Scientist: The target is the ribonuclease P protein component from Gammaproteobacteria: MTEYCFPRHVRLLNAGDYQSVFNDTSSKVFAGEFLLLARKRDDDQTRLGLIVSKKTDKRAVGRNRIKRLVRDSFRHHKIPLSGLDIVFLARHGIKELENADLHNRLDKAWDQLAKKALKPTQNKKRDQSRQK

The starting minibinder is: QKKKEKKLSKKEIIKEFKKMLKALRKSKGNGEKALEAFMSAIEFLIDNKKKGNISKKEANKLMKELIEAAQENGFDIFD

The predicted pose of the binder on its target:
């Protein structure tokens, strides 16, 4: 009845969606074998896009395993990630991680990303007495 | 009192970016090098936008071109 996979409304669907994250990245998490980038949205929705190079894992089944684990972990973290557009980037070595290890690392990385997204940009908060 | 770094022309930025796209398309047999090229090109566009060397509209156009080139060159994106 309810969705339990990765429906279109929680996906980055095109180049413009990914561009918006890269252009306005407000938080990053470096986790060795992967990287998360996020931008803040104007609403409470959350979306995820994935980038997995064939050179990271040449087999389609291997890349699909990585994507499935990421999407599953993301699905269980949508509430703390509310209001973010997120890009996941696989890095070298990720295919060597066991499923449980990757899942645990992802769970921690989502929490770190959410915490960073809640913090205001310190450089801009010093000039809060003036708005154009 | 506005001390600015050397300003690159729009043409120079586009030329350098096209070199980065070419390098991305030629990155064979090394997934780490391909990702590094992709991320370096993103950082190049963002930096030049922040410096005012290209407009937001120009940076967005080039960024879209980069993402599409990466998809064509062995990155699983949009899935």
């Amino acid at each position: 009845m309810t969705e339990y996979c990765f429906p279109r409304h929680v996906r980055l669907l095109n180049a413009g969606d990914y561009q918006s994250v890269f252009n306005d990245t407000s938080s990053k998490v470096f986790a060795g074998e992967f990287l998360l980038l996020a931008r803040k949205r104007d609403d409470d929705q959350t979306r995820l896009g994935l980038i997995v190079s064939k050179k990271t894992d040449k087999r389609a089944v291997g890349r699909n395993r990585i994507k499935r684990l990421v999407r599953d972990s993301f699905r269980h973290h949508k509430i703390p990630l509310s209001g973010l557009d997120i890009v996941f980037l696989a890095r070298h070595g990720i295919k060597e991680l066991e499923n449980a290890d990757l899942h645990n690392r992802l769970d921690k990385a989502w929490d770190q990303l959410a915490k960073k997204a809640l913090k205001p940009t310190q450089n801009k908060k010093r000039d809060q007495s003036r708005q154009k | 009192q506005k001390k600015k770094e050397k300003k690159l022309s729009k043409k120079e930025i586009i030329k350098e970016f096209k070199k980065m796209l070419k390098a991305l398309r030629k990155s064979k047999g090394n997934g780490e090098k391909a990702l590094e090229a992709f991320m370096s090109a993103i950082e190049f566009l963002i930096d030049n936008k922040k410096k005012g060397n290209i407009s937001k509209k120009e940076a967005n156009k080039l960024m879209k071109e980069l993402i599409e080139a990466a998809q064509e060159n062995g990155f699983d994106i949009f899935d």

Colleague: All structures and binding outcomes here come from computed models of the interface, with nothing measured.

Scientist: What does I67T do to the binder?

Colleague: The modelled interaction gets weaker. Binder I67, on helix 3, rests against the target's A15, Y18, Q19 and F22. Threonine is smaller and more polar, so it probably suits this largely nonpolar patch poorly, though the variant has no reliable pose to show it. The starting design remains the parent, our best so far.

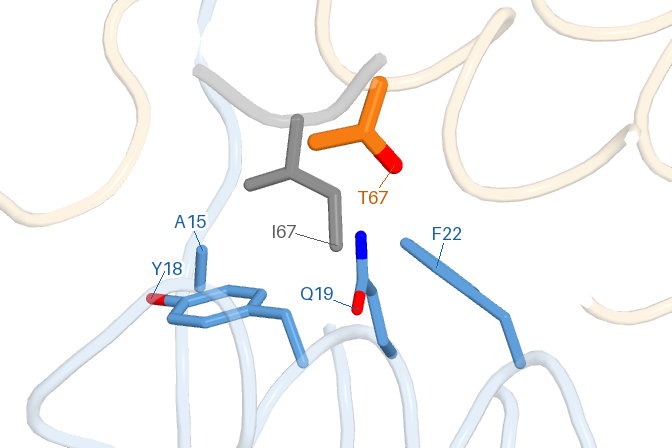
I67T beside target A15, Y18, Q19 and F22, with the old side chain gray, the new one orange and target residues blue. Throughout, dashed lines are the polar contacts of just the one model drawn; the discussion ignores those that don't recur across predictions.

Scientist: How about S27A/L35Y?

Colleague: That pair weakens the modelled interaction and is dropped. In the parent, loop residue S27 hydrogen-bonds through its backbone to target K55, and the binder's L35, on helix 2, lies against target L89 and R91. Tyrosine may be too bulky there, but the pose is uncertain and this design cannot separate the substitutions.

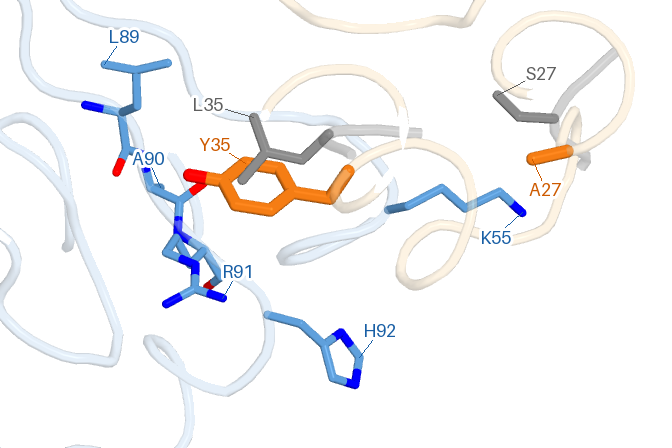
S27A/L35Y with target K55, L89, R91 and H92.

Scientist: And E68Q?

Colleague: The modelled interaction hardly changes. Neither glutamate nor glutamine at this helix 3 position makes lasting contact with the target. Elsewhere, binder N60 loses its hydrogen bond to target Q19 and binder D76 stops packing against target V52, at no evident cost. The parent stays.

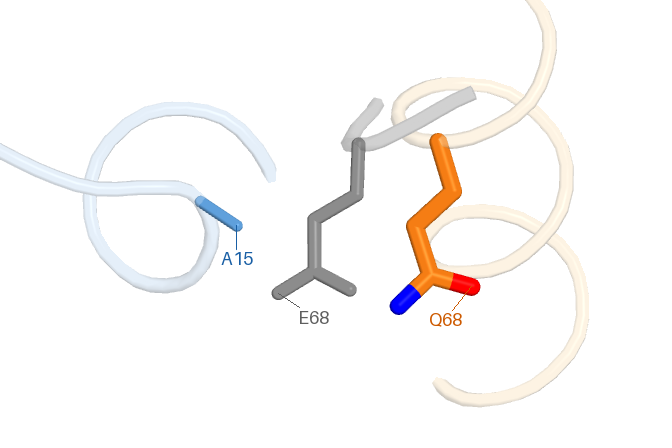
E68Q near target A15.

Scientist: What happens with S27A alone?

Colleague: Predicted binding stays about level, so it is not adopted. Alanine could keep the backbone bond to target K55, although the pose is too uncertain to tell. This suggests that L35Y was the main liability in the earlier pair.

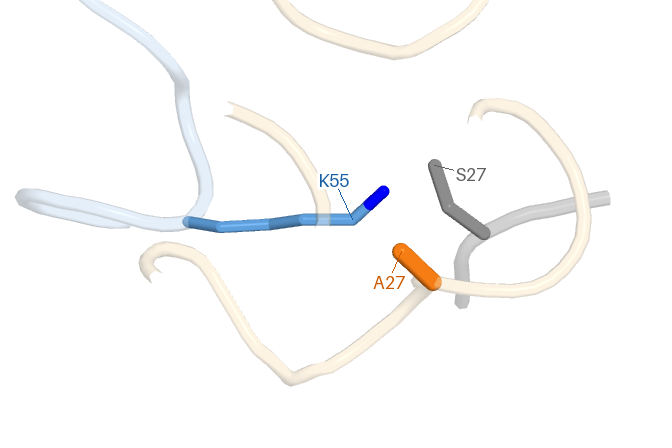
S27A beside target K55.

Scientist: What about M39L?

Colleague: It leaves the modelled interaction much as it is. Binder M39, on helix 2, only grazes L37 and L89 on the target's strands. Leucine preserves the hydrophobic character, but its placement is unresolved. We keep methionine.

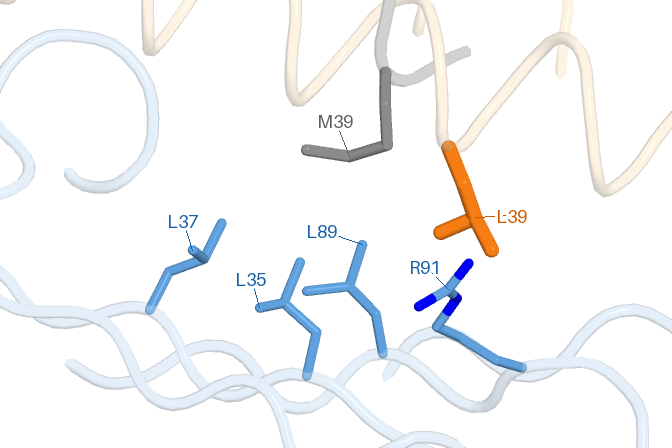
M39L with target L35, L37, L89 and R91.

Scientist: Does the binder's K28W make a difference?

Colleague: Very little, in the model. Lysine and tryptophan at this loop position both just brush target K55, so the large ring apparently finds little to cover. The parent is unchanged.

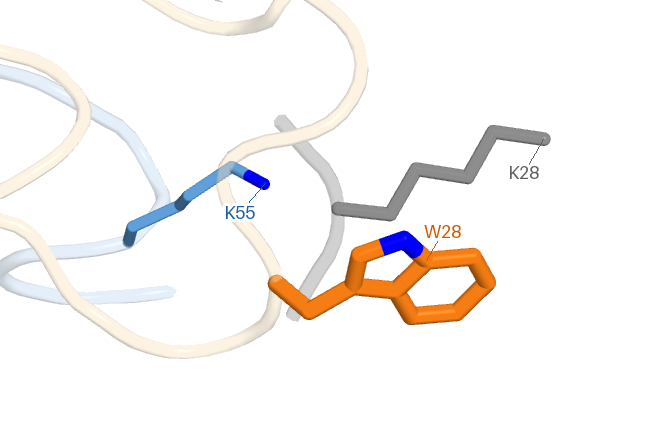
Binder K28W beside target K55.

Scientist: How does K49T/I67T fare?

Colleague: The modelled interaction is weaker, and no dependable pose emerges. Binder K49, on helix 2, only skims target N23, whereas I67 covers the patch around target Y18 and F22. I67T is unfavorable by itself and could account for the result, leaving the effect of K49T unknown. Neither is kept.

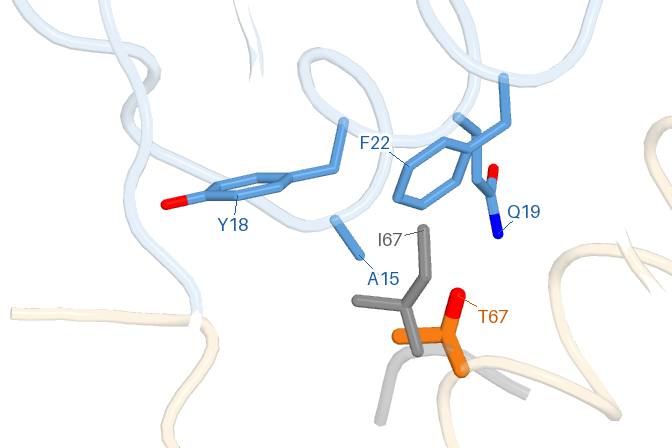
I67T from K49T/I67T, with target A15, Y18, Q19 and F22.

Scientist: What does E32V give?

Colleague: A weaker modelled interaction, so it is set aside. Binder E32, on helix 2, forms a salt bridge with target R91. Valine has no charge to offer the arginine, a plausible explanation even though the variant cannot be placed with confidence.

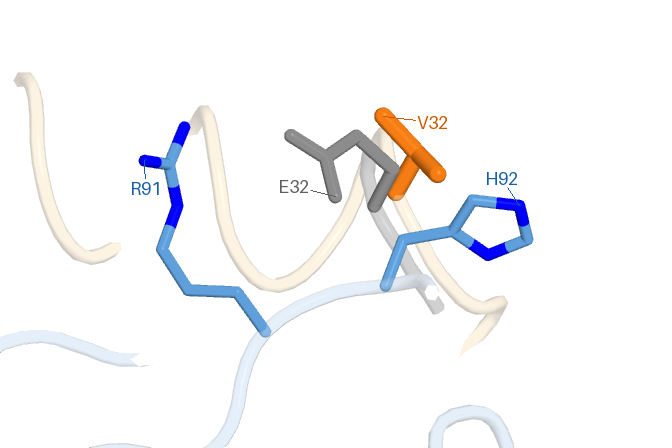
E32V beside target R91 and H92.

Scientist: And D76Y/D79W, in the binder's tail?

Colleague: Overall, the modelled interaction holds steady. Y76 keeps the backbone bond to target V52 and lies against R63, but gives up the aspartate's salt bridges to R63 and K67. W79 also loses a bridge to K67, while covering target L13, N14, A15 and Y18 and adding a backbone bond to R11. Binder F78 shifts from target N14, A15 and Y18 to L50 and V52. New packing may offset the lost charge pairs. The parent stays.

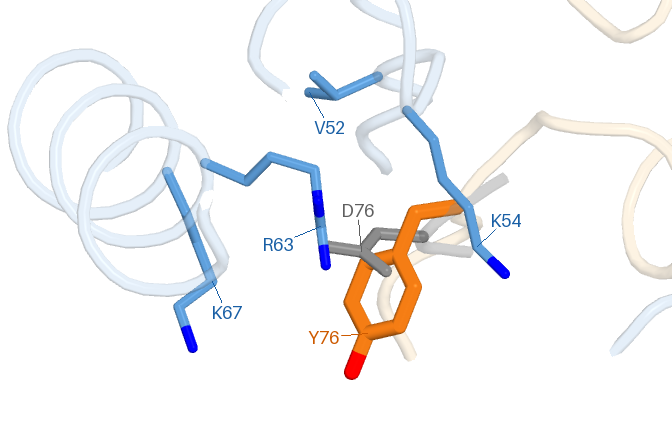
D76Y from D76Y/D79W, with target V52, K54, R63 and K67.

Scientist: What about F75H?

Colleague: With histidine, the modelled interaction weakens. Binder F75, in the tail, packs against target I51 and S53. A smaller, more polar ring is presumably a poorer partner for the isoleucine, but the variant's own pose is unreliable. Phenylalanine stays.

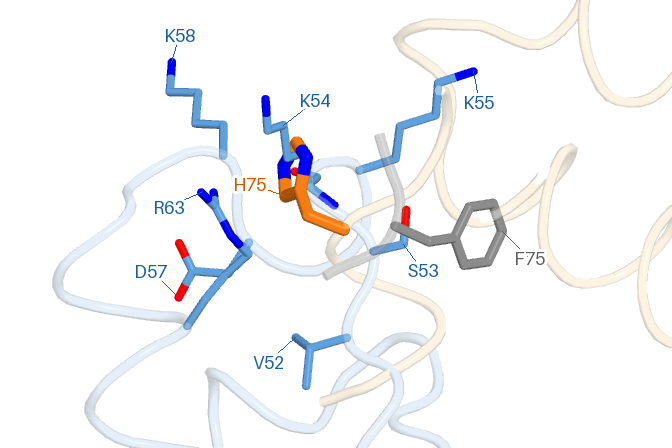
F75H laid onto the parent's pose, with target V52, S53, K54, K55 and R63.

Scientist: How does D76E compare?

Colleague: The modelled interaction gets much stronger, and this design becomes the parent. Like aspartate, E76 bonds backbone to backbone with target V52 and forms salt bridges with R63 and K67, though it no longer packs on V52 or K67. Elsewhere, binder I46 meets target F22, and binder N60 loses its bond to Q19. The extra methylene may let the charges pair more comfortably, but the contacts alone do not explain so large a gain.

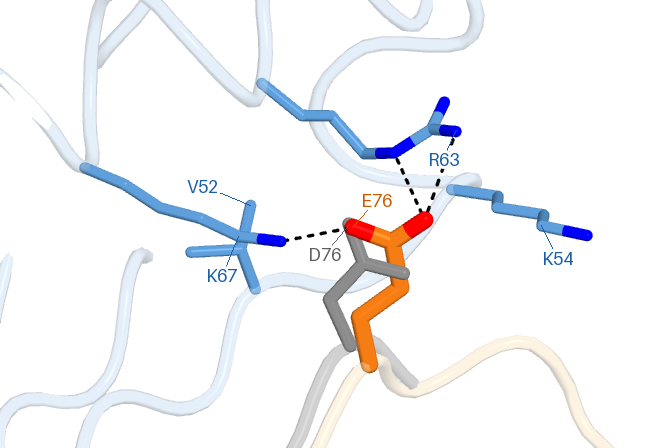
D76E with target V52, K54, R63 and K67.

Scientist: What does M39I do on that parent?

Colleague: It weakens the modelled interaction and is not kept. M39 now packs against the target's L35. Isoleucine keeps that contact and adds R91, while binder D79 loses its packing and salt bridge with target K67. Branching next to the backbone makes isoleucine less adaptable than methionine, which might disturb how the helix sits.

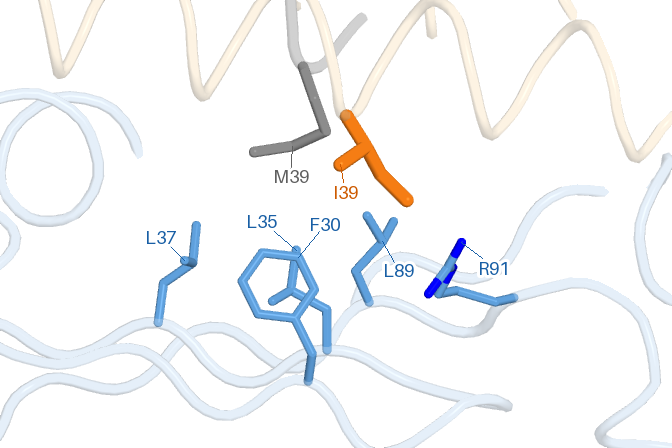
M39I with target F30, L35, L37, L89 and R91.

Scientist: And E32D?

Colleague: The modelled interaction strengthens, so E32D joins D76E in the parent. E32 was resting against target H92. Aspartate keeps that contact and adds a hydrogen bond to the H92 backbone, and binder N30 also settles against H92, although binder D79 stops packing on target K67. The shorter acid seems to fit this target loop more closely while keeping the charge that valine lacked.

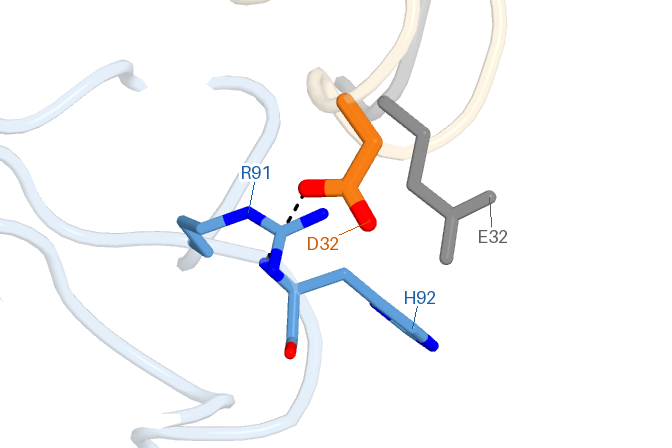
E32D beside target R91 and H92.

Scientist: How does M39I fare with D32 in place?

Colleague: Here the modelled interaction is much weaker. Methionine touches target L37, whereas isoleucine touches L89, and binder N30 loses its contact with target H92. The size of the drop is not obvious from those changes. Since leucine was tolerated in the starting design, isoleucine's branching near the backbone remains a plausible cause. M39 stays.

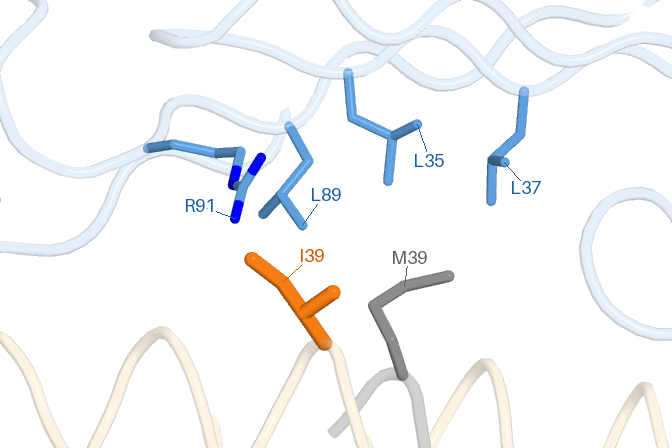
M39I in the D32 parent, with target L35, L37, L89 and R91.

Scientist: What about F75Y?

Colleague: The modelled interaction weakens sharply. Tyrosine still packs against target I51 and S53. Binder N73 loses a backbone bond to target K55, while binder S27 gains one and I67 gains contact with target F22. That exchange hardly explains the loss, but together with histidine, it suggests that the site disfavors polar groups on the ring. We keep F75.

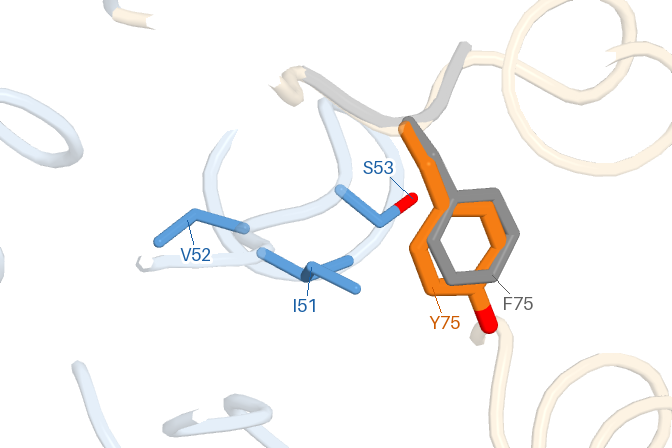
F75Y with target I51, V52 and S53.

Scientist: What comes of M63L/N73D?

Colleague: A weaker modelled interaction, so the parent stands. Both positions are on binder helix 3. M63 lies against target Q19 and F22, but leucine reaches only Q19. D73 trades the asparagine's hydrogen bonds to target K55 for a salt bridge. Binder S27 and K49 gain bonds to target K55 and N23 respectively, while binder N30 leaves H92. Losing cover on F22 could matter, but either substitution may be responsible.

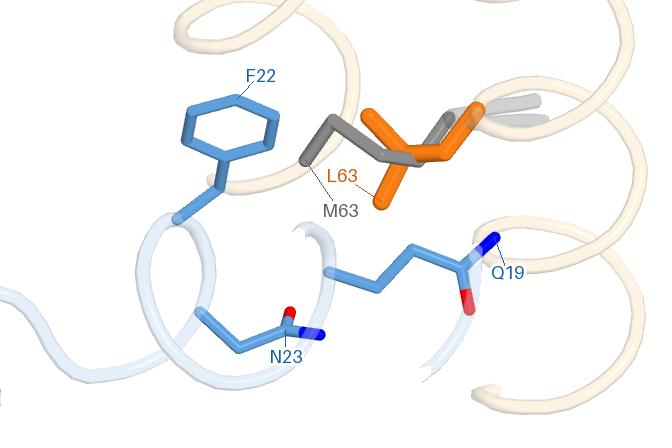
M63L from M63L/N73D, with target Q19, F22 and N23.

Scientist: And K56Y/K64S?

Colleague: This pair makes the modelled interaction stronger, and both are carried forward. Neither lysine, on binder helix 3, has a persistent target contact. Y56 lies against target N23 and D24, bonding to N23 through its backbone and also hydrogen-bonding to D24. S64 hydrogen-bonds to target Q19. Binder K49 and M63 gain contacts with N23 too. The polar face of this target helix seems well matched by hydroxyl-bearing residues, though the credit cannot be divided between them.

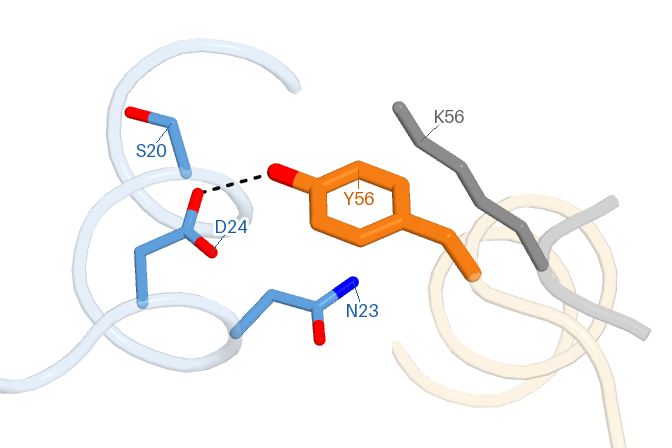
K56Y from K56Y/K64S, with target S20, N23 and D24.

Scientist: What does D79N do?

Colleague: The modelled interaction is essentially unchanged. The binder's terminal D79 has a salt bridge and a backbone bond with target R71, and asparagine still hydrogen-bonds to that arginine. The side-chain charge appears dispensable here, but the parent keeps D79.

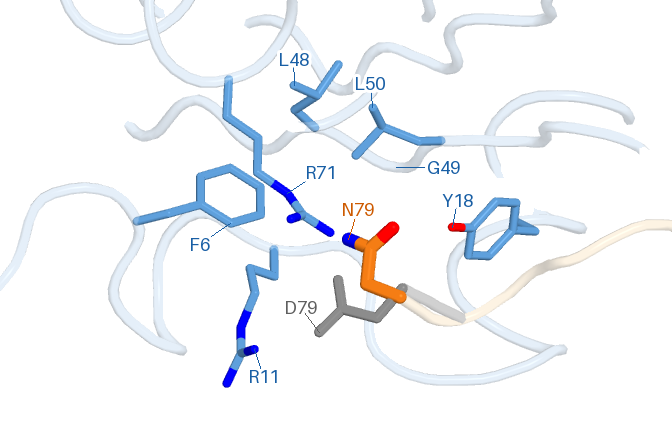
D79N with target R11, Y18, L50 and R71.

Scientist: How about Q1S/E43L?

Colleague: The modelled interaction gets weaker, and both are discarded. Binder position 1 makes no lasting target contact either way. On helix 2, E43 forms a salt bridge with the target's K28, which leucine exchanges for packing against target F30. Binder D32 also loses its bridge to target R91 and its bond to the H92 backbone, and N30 leaves H92, although D32, A34 and L35 of the binder pick up other contacts. The lost charge pairs are a likely cause, but E43L is not tested alone.

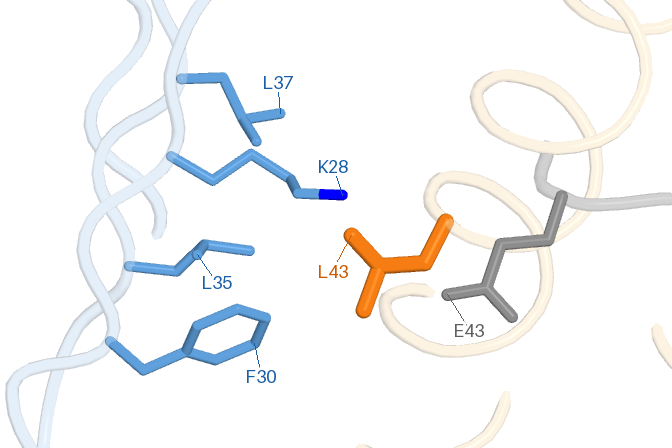
E43L from Q1S/E43L, with target K28, F30, L35 and L37.

Scientist: Which design is best overall?

Colleague: The one carrying E32D/K56Y/K64S/D76E. Its modelled interaction is much stronger than the starting design's, and its interface is confidently predicted: QKKKEKKLSKKEIIKEFKKMLKALRKSKGNGDKALEAFMSAIEFLIDNKKKGNISYKEANKLMSELIEAAQENGFEIFD

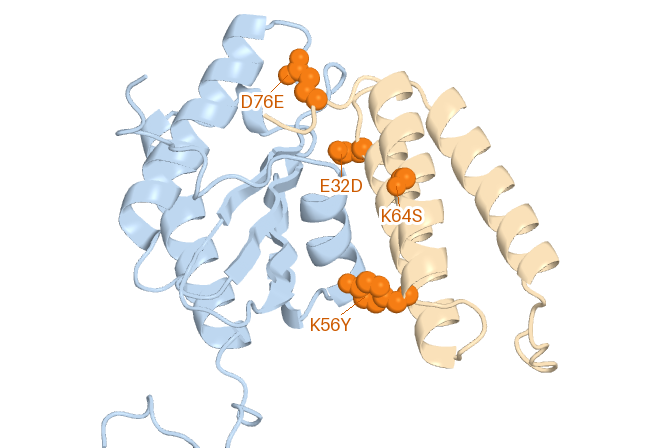
The whole final complex, with the target pale blue, the binder pale orange and side chains that differ from the start as orange spheres.

Scientist: So what does this target want from a binder?

Colleague: The predictions favor a hydrophobic center with well-fitted polar groups around it. Binder F38, I42, M63 and I67 cover target F22, while F75, I77 and F78 lie along the surface containing I51 and Y18. The binder's L35 and M39 meet target L89 and L37 respectively. The tail pairs its backbone with target V52 and K54 through E76 and G74.

Around that center, the models favor acids of the right length: glutamate at binder 76 for target R63 and K67, aspartate at 32 for R91 and H92, and probably glutamate at 43 for K28. Tyrosine at 56 and serine at 64, taken together, suit target Q19, N23 and D24. Binder positions 27, 28, 68 and 79 tolerate the substitutions tried.

The predictions argue against threonine at binder 67, polar rings at 75, isoleucine at 39, valine at 32 and probably tyrosine at 35. Even very similar side chains can fare quite differently in the models, so reach and shape deserve as much attention as charge.